# Side-chain swaps in a minibinder against an Erythrobacteraceae polyketide cyclase family protein

The starting design was a 63-residue minibinder that laid a β-sheet and a short C-terminal helix against its target, an Erythrobacteraceae protein of the polyketide cyclase / dehydrase and lipid transport family. All structures and binding effects described here were computed, not measured.

Target sequence: MFGLFKRNRAVLVPDVPIELKTSIEIERPADAVYALLDFGDERHQLRARGNEIRVIATDPPEYRLWYDLAPDLNFLFRVTEAVPGRAYAYTASIVPPVGRRLGSHEAYSIEPLTDGRCRLTFVNTVTHVPGLTEAELADEVGKASLAAANSLTKLKLQAERGIEAVESFEREMGQRQG

Starting design: MTIQGLEVDVEHGDRRRKTKTFFKSDGSATFIVRDIKEDGNDKYYILTYSEEDDPDETRIFLL

Structure prediction before any mutation:
């Protein structure tokens, strides 16, 4: 039965980006959350987790991330907005390309709340190769949603409870060996 | 073990919907996404990702 592999008969979706938006509340001041997001800050969340971030350009700032679970990939970030304590945004790409993704624009905005809290809003605009089918679009929506959920969950844990909470979450969810 | 993740608003062209993400651990890196249509009738799909199926893309999601 070949119904599960409907090659060349699927309806194609429009070739437009997928836009994701979500918000979380973090029990930490806006400036503390901003420091975790700023690639140029020594306190950046990925540096604290043992990943290497190098400056590759300065005007506008551009960074390269080494990620131990995908050591053959170049993760490239070019900053498009940096308003300390309020907004941080960048384009993101992976070289060589993986899957159907061409790149994304990732934008954070931070609204201070009372009592040392803030609301973080994340907007991710993702572009893909042209000619996606409905099934491929659903898959890409799922992948982008999962990436956002993973990233923001870890950011909140790290901001509120530190690196050990992130490491514990990763082990419990089977994301890291051991 | 299943932990509720986030609800995300998703737009693509004229299409708007919500997704809910759950993190699941059963000895593998399995993730579940549930798609919920916003226009009054809930429809959902369960999409499961694991490192064995697509290791490069799954590792990117873990960043």
């Amino acid at each position: 039965m070949f119904g599960l592999f409907k090659r060349n008969r699927a309806v194609l979706v429009p070739d437009v980006p997928i836009e994701l938006k979500t918000s979380i509340e973090i029990e930490r001041p806006a400036d503390a959350v901003y420091a975790l997001l700023d690639f140029g800050d020594e306190r950046h969340q990925l540096r604290a987790r043992g990943n290497e971030i190098r400056v590759i350009a300065t005007d506008p700032p551009e960074y390269r991330l080494w990620y131990d679970l995908a050591p053959d990939l170049n993760f490239l970030f070019r900053v498009t907005e940096a308003v300390p304590g309020r907004a941080y945004a960048y384009t993101a790409s992976i070289v060589p390309p993986v899957g159907r993704r061409l790149g994304s624009h990732e934008a954070y905005s931070i609204e201070p709340l009372t009592d040392g809290r803030c609301r973080l809003t994340f907007v991710n605009t993702v572009t893909h190769v042209p000619g996606l089918t409905e099934a491929e679009l659903a898959d890409e929506v799922g992948k982008a949603s999962l990436a956002a959920a993973n990233s923001l969950t870890k950011l909140k844990l790290q901001a509120e409870r530190g690196i050990e909470a992130v490491e514990s979450f990763e082990r419990e969810m089977g994301q890291r060996q051991g | 073990m299943t932990i509720q993740g986030l609800e995300v608003d998703v737009e693509h062209g004229d299409r708007r919907r919500k997704t809910k993400t759950f993190f699941k651990s059963d000895g593998s890196a399995t993730f579940i996404v549930r798609d919920i249509k916003e226009d009054g009738n809930d429809k959902y799909y369960i999409l499961t990702y694991s490192e064995e199926d697509d290791p490069d893309e799954t590792r990117i999601f873990l960043l």

The binder's second strand paired with target residues E19 to T22 through backbone hydrogen bonds, while its V8 and V10 side chains rested on target L20. Further across the sheet, binder T19, T21, F23, F31 and Y49 faced the target helix that carries S145, L146 and A149. At the C-terminus, binder I60 and L63 met a hydrophobic patch around target F75.

Each variant was compared with its parent, the best design up to that point.

## D56E

Once D56E was introduced, the binder was predicted to be neither tighter nor weaker. In the binder's helix, D56 had made no lasting contact with the target. Glutamate, one methylene longer, reached target L73 and V98, but a charged side chain probably had little to gain from these hydrophobic partners. The starting design remained the parent.

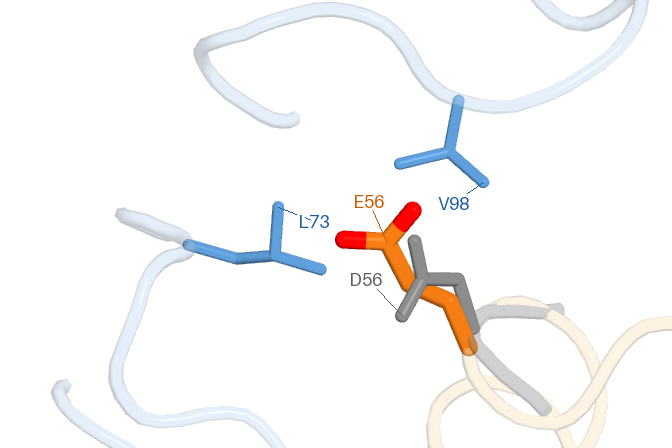
D56E beside target L73 and V98, with the old side chain in gray, the new one in orange and target residues in blue. Only one of the repeated predictions is pictured each time, with dashes for its possible hydrogen bonds; some don't hold up in repeat predictions, and the text doesn't count them.

## T19V

Judged against the parent, T19V improved predicted binding. On the binder's third strand, T19 had both touched target S145 and hydrogen-bonded to it. Valine has nearly the same shape, with a methyl in place of the hydroxyl, and kept the contact without the bond.

Binder V8 also reached target S145 and binder L47 met target A138, while binder Y49 loosened its hold on target D139. Nonpolar packing may have been worth more here than a hydrogen bond, which must repay the cost of shedding water. T19V was carried forward.

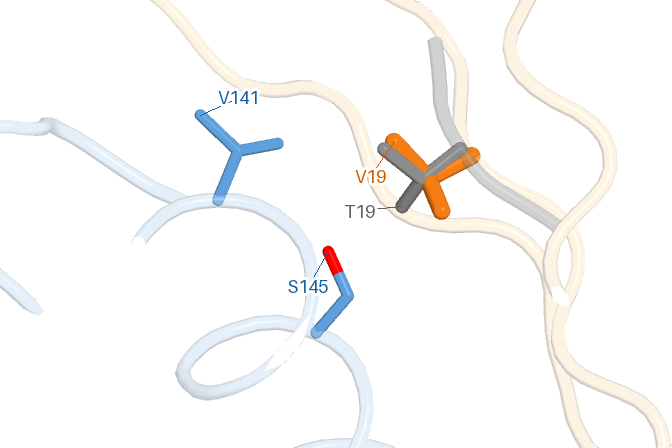
T19V with target V141 and S145.

## E7Y+T21E+L63F

Bearing E7Y+T21E+L63F, the binder was predicted to bind less strongly. Position 7, on the second strand, bonded to target T22 through its backbone, and tyrosine preserved that bond. On the third strand, T21 had rested on target A149, whereas glutamate found no stable partner. At the binder's tip, F63 kept leucine's contacts with target L65, Y67 and F75 but lost L46, and its backbone bonded to target N150 and K154 instead of R49.

A charge facing a largely nonpolar helix surface was a plausible cost, but the three swaps were not separated. None was kept.

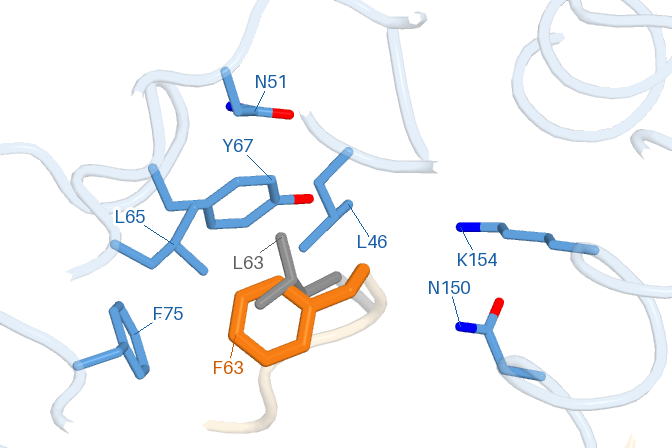
L63F among target L46, L65, Y67, F75, N150 and K154.

## T21V

T21V left predicted binding essentially unchanged. Threonine had touched only target A149, and valine added S145 and L146 on the same helix. The nonpolar side chain seemed to suit this surface, yet its wider contact brought no clear benefit. The parent kept T21.

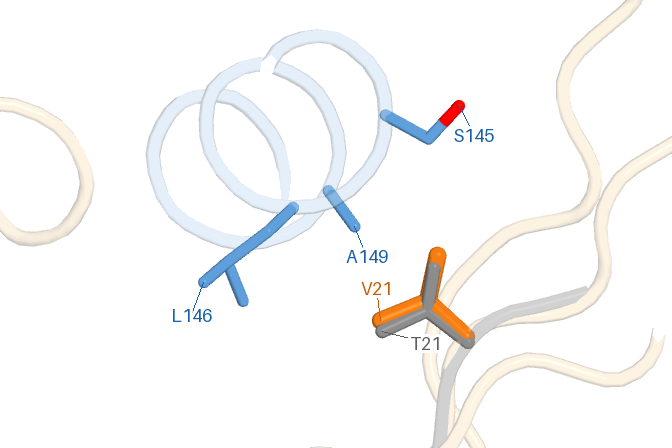
T21V facing target S145, L146 and A149.

## E57W

The predicted outcome for E57W, relative to the parent, was a wash. From the binder's helix, E57 had touched target V98 and formed a salt bridge with K143, while sitting near the like charge of target E140. Tryptophan exchanged all this for contact with target L146.

Binder Y49 regained its hold on target D139, but binder R59 and I60 no longer leaned on target L69 and L73, respectively. Gains and losses may have cancelled, and the swap was dropped.

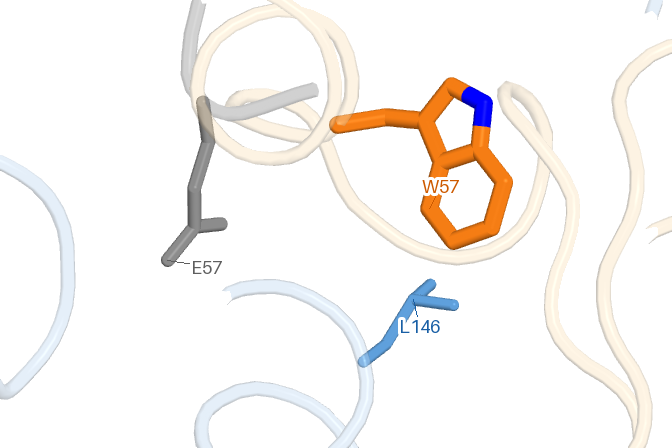
E57W near target L146, with the old binder laid onto the new pose.

## H12F+F23L+D56P

With H12F+F23L+D56P introduced, the design became a far weaker binder in the prediction. H12, on the binder's second strand, had nestled among target V13, P14, V16, I18 and L137, hydrogen-bonding to the backbone of P14 and V16. Phenylalanine's ring cannot make such bonds, and it lost that loop, touching only target I18, L137 and V141.

On the third strand, F23 had spanned target L146, A149, N150, F169 and M173, of which the smaller leucine kept only L146. P56 had no stable target contact and may have strained the binder's helix. Any of these changes could have contributed, and all were discarded.

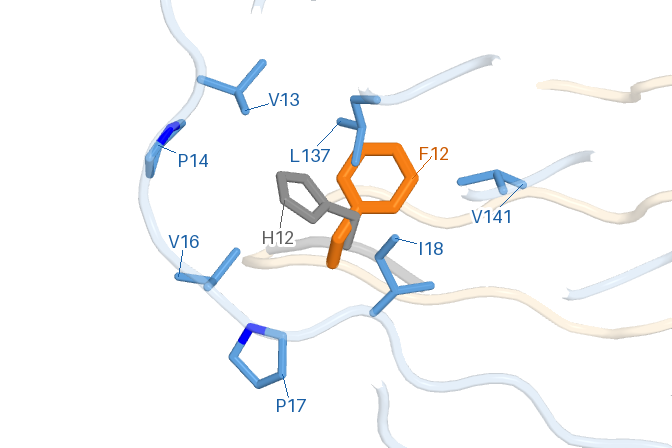
H12F with target V13, P14, V16, I18, L137 and V141.

## R59N

Compared with the parent, R59N conferred no real change in computed binding. Like arginine, asparagine at this helix position touched target L69 and hydrogen-bonded to its backbone, and a backbone bond to target Y67 also appeared. Arginine's length and charge therefore seemed dispensable, but with nothing gained overall, R59 stayed.

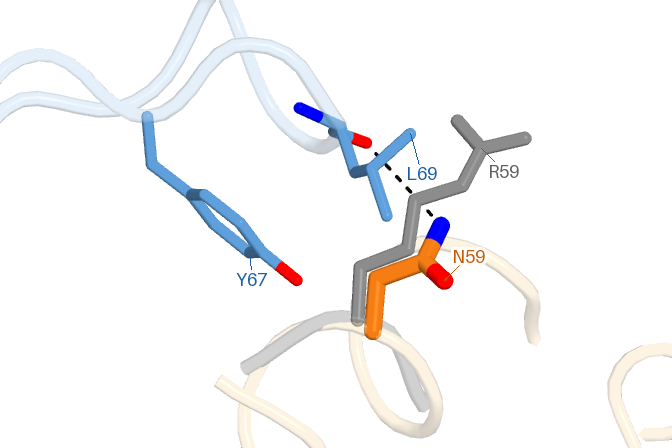
R59N next to target Y67 and L69.

## L6P

L6P strengthened predicted binding. In the loop leading into the binder's second strand, leucine had touched target I24, A149 and L152. Proline kept I24 and A149 and traded L152 for T22. Binder I3 gained target F169, while binder V8 lost target T22 and S145.

These exchanges did not obviously explain the gain. Proline restricts the backbone, so it may have held the loop in a shape suited to strand pairing. L6P joined T19V in the parent.

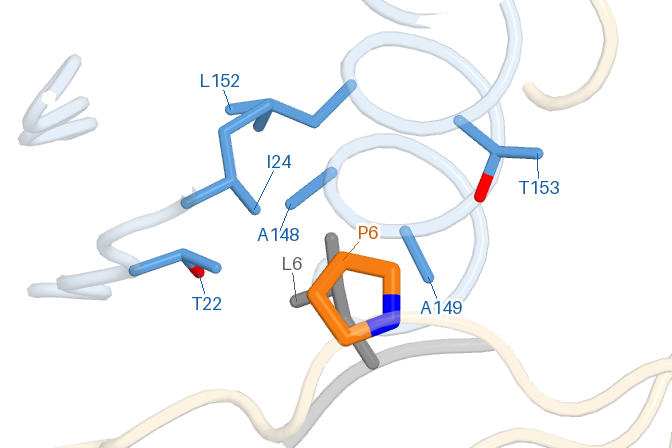
L6P among target T22, I24, A149 and L152.

## V8E

For V8E, the predicted outcome was a large loss. V8, on the binder's pairing strand, had rested against target L20. The glutamate variant could not be placed reliably on the target, so its contacts were unknown. A likely explanation was that a longer, charged side chain could not be buried in this snug, mostly nonpolar space. V8 was retained.

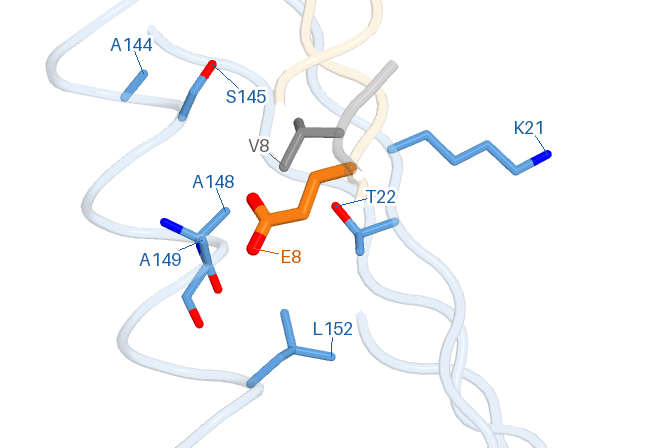
V8E laid onto the parent's pose, near target K21, T22, S145, A148 and A149.

## S25T

Bearing S25T, the binder was expected to bind less strongly. Serine in this binder loop had only grazed target E172, M173 and G174. Threonine grazed E172 and M173, and binder M1 lost its contact with target M173. Such marginal contacts explained little, although threonine's β-branch might have fitted the loop's backbone poorly. The swap was not kept.

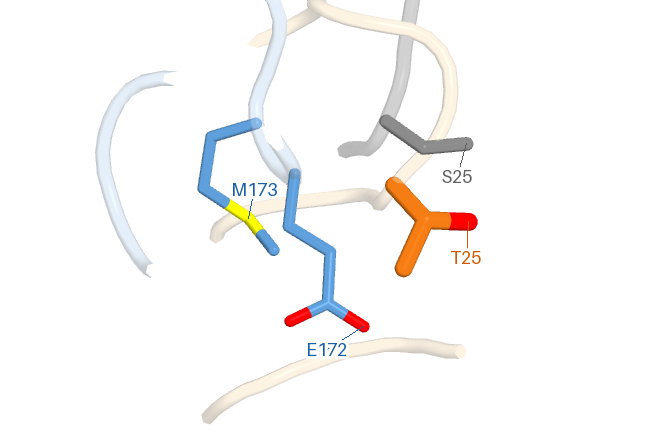
S25T beside target E172 and M173.

## F61L

Once F61L was introduced, the design became a tighter binder in the model. From the binder's helix, phenylalanine had touched target K143, L146 and A147, and leucine kept the first two. Some distance away, binder P6 gained target L152 and binder V8 regained target T22. A smaller hydrophobic side chain may have let the whole binder settle more comfortably. F61L was carried forward.

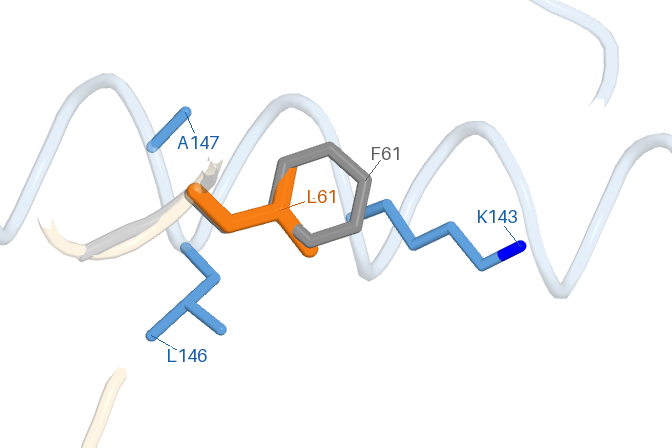
F61L against target K143, L146 and A147.

## T21V+F31V+L62Y

Judged against the parent, T21V+F31V+L62Y conferred improved predicted binding. V21 again extended threonine's contact with target A149 to S145 and L146. On the binder's fourth strand, F31 had pressed on target G142 and L146, which valine only brushed. In the binder's helix, Y62 kept leucine's contacts with target L146 and Q175 and its backbone bonds to N150 and K154, but no longer lay against N150.

Binder V8, A29 and Y45 also reached target S145, L146 and A138, respectively. Since T21V alone had been neutral in an earlier parent, the gain probably depended on the other swaps or on the combination. All three entered the parent.

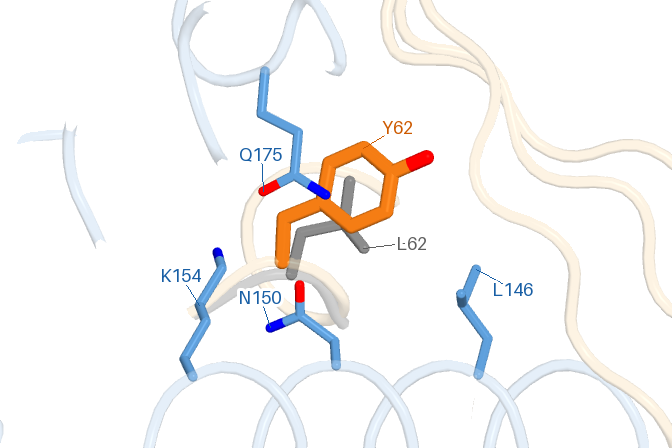
L62Y with target L146, N150, K154 and Q175.

## R17F

R17F left modelled binding about where it was. On the binder's third strand, arginine had touched target V141. Phenylalanine added target L137, but binder H12 lost target I18, so the new hydrophobic contact may have been offset next door. The parent kept R17.

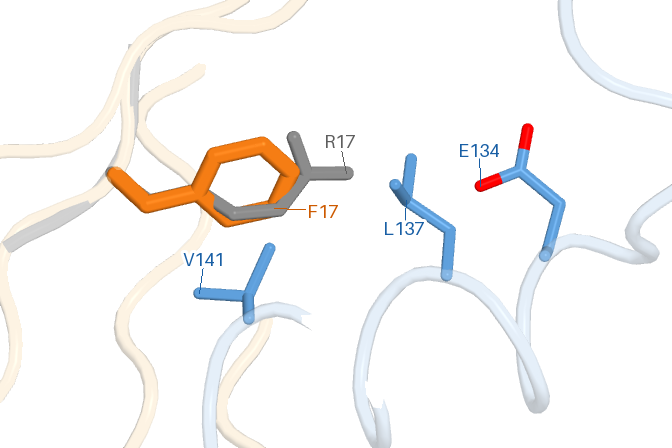
R17F near target E134, L137 and V141.

## Y62L

Bearing Y62L, which restored the original leucine, the binder bound with about the same predicted strength. Both residues touched target L146 and Q175 and made backbone bonds to N150 and K154. Leucine also lay against N150, and binder E57 gained a salt bridge with target R101, while binder L63 lost target L65 and F75.

Tyrosine thus appeared unnecessary for the earlier triple swap's gain. That pointed toward F31V, alone or with T21V, although F31V was never tried by itself. Y62 stayed.

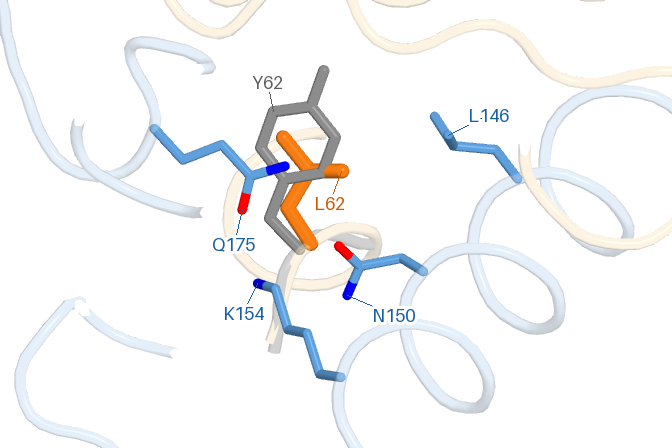
Y62L with target L146, N150, K154 and Q175.

## S25E

The computed outcome for S25E, relative to the parent, was a wash. Like serine, glutamate only skimmed target E172, M173 and G174. Binder M1 lost target M173, just as with S25T, so that lost contact was unlikely to explain threonine's penalty by itself. This loop seemed to tolerate length and charge better than β-branching. S25 was retained.

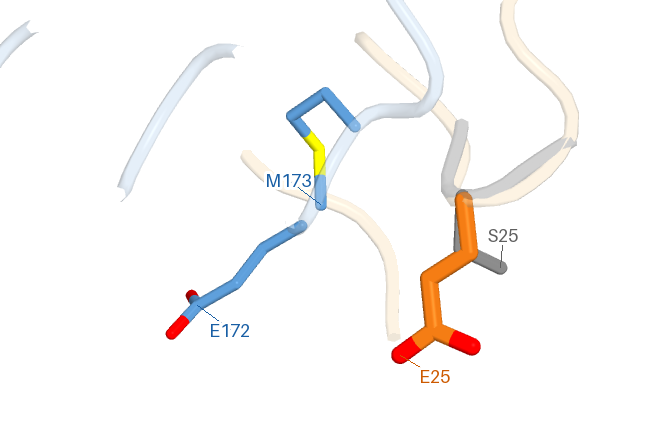
S25E beside target E172, M173 and G174.

## The final design: L6P+T19V+T21V+F31V+F61L+L62Y

The best design carried these six swaps. It was predicted to bind far better than the starting design, and its interface was modelled with confidence.

Final design: MTIQGPEVDVEHGDRRRKVKVFFKSDGSATVIVRDIKEDGNDKYYILTYSEEDDPDETRILYL

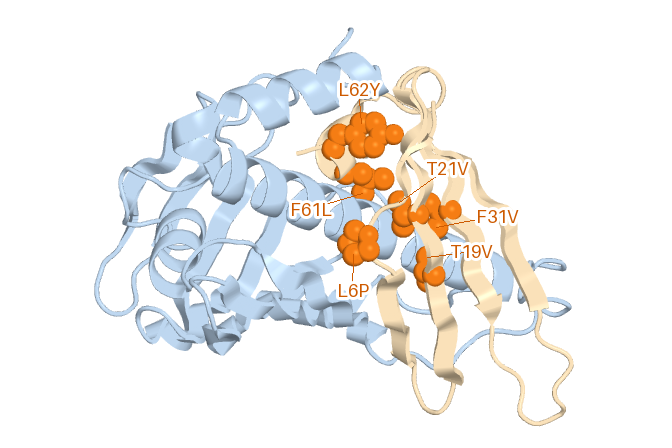
The final complex, with the target in pale blue, the binder in pale orange and the side chains that differ from the start as orange spheres.

## What this target wants from a binder

The predictions favored a binder strand paired with target E19 to T22, preceded by proline at binder position 6. Across the sheet, they favored compact nonpolar side chains toward target L20 and the helix around S145, with valine at binder positions 8 and 19 and, less certainly, at 21 and 31. The best design also kept H12, which hydrogen-bonded to the target's N-terminal loop, and the aromatic F23, which bridged two target helices, though neither was varied alone.

At the binder's C-terminal end, leucine was preferred to phenylalanine at 61, while the hydrophobic I60 and L63 covered the patch around target F75. Binder positions 17, 56, 57, 59 and 62 each accepted an alternative with little effect, even when it added contacts.

The predictions argued against glutamate at binder position 8 and threonine at 25. On the weaker evidence of combined swaps, they also discouraged a charge at 21 and the loss of H12 or F23.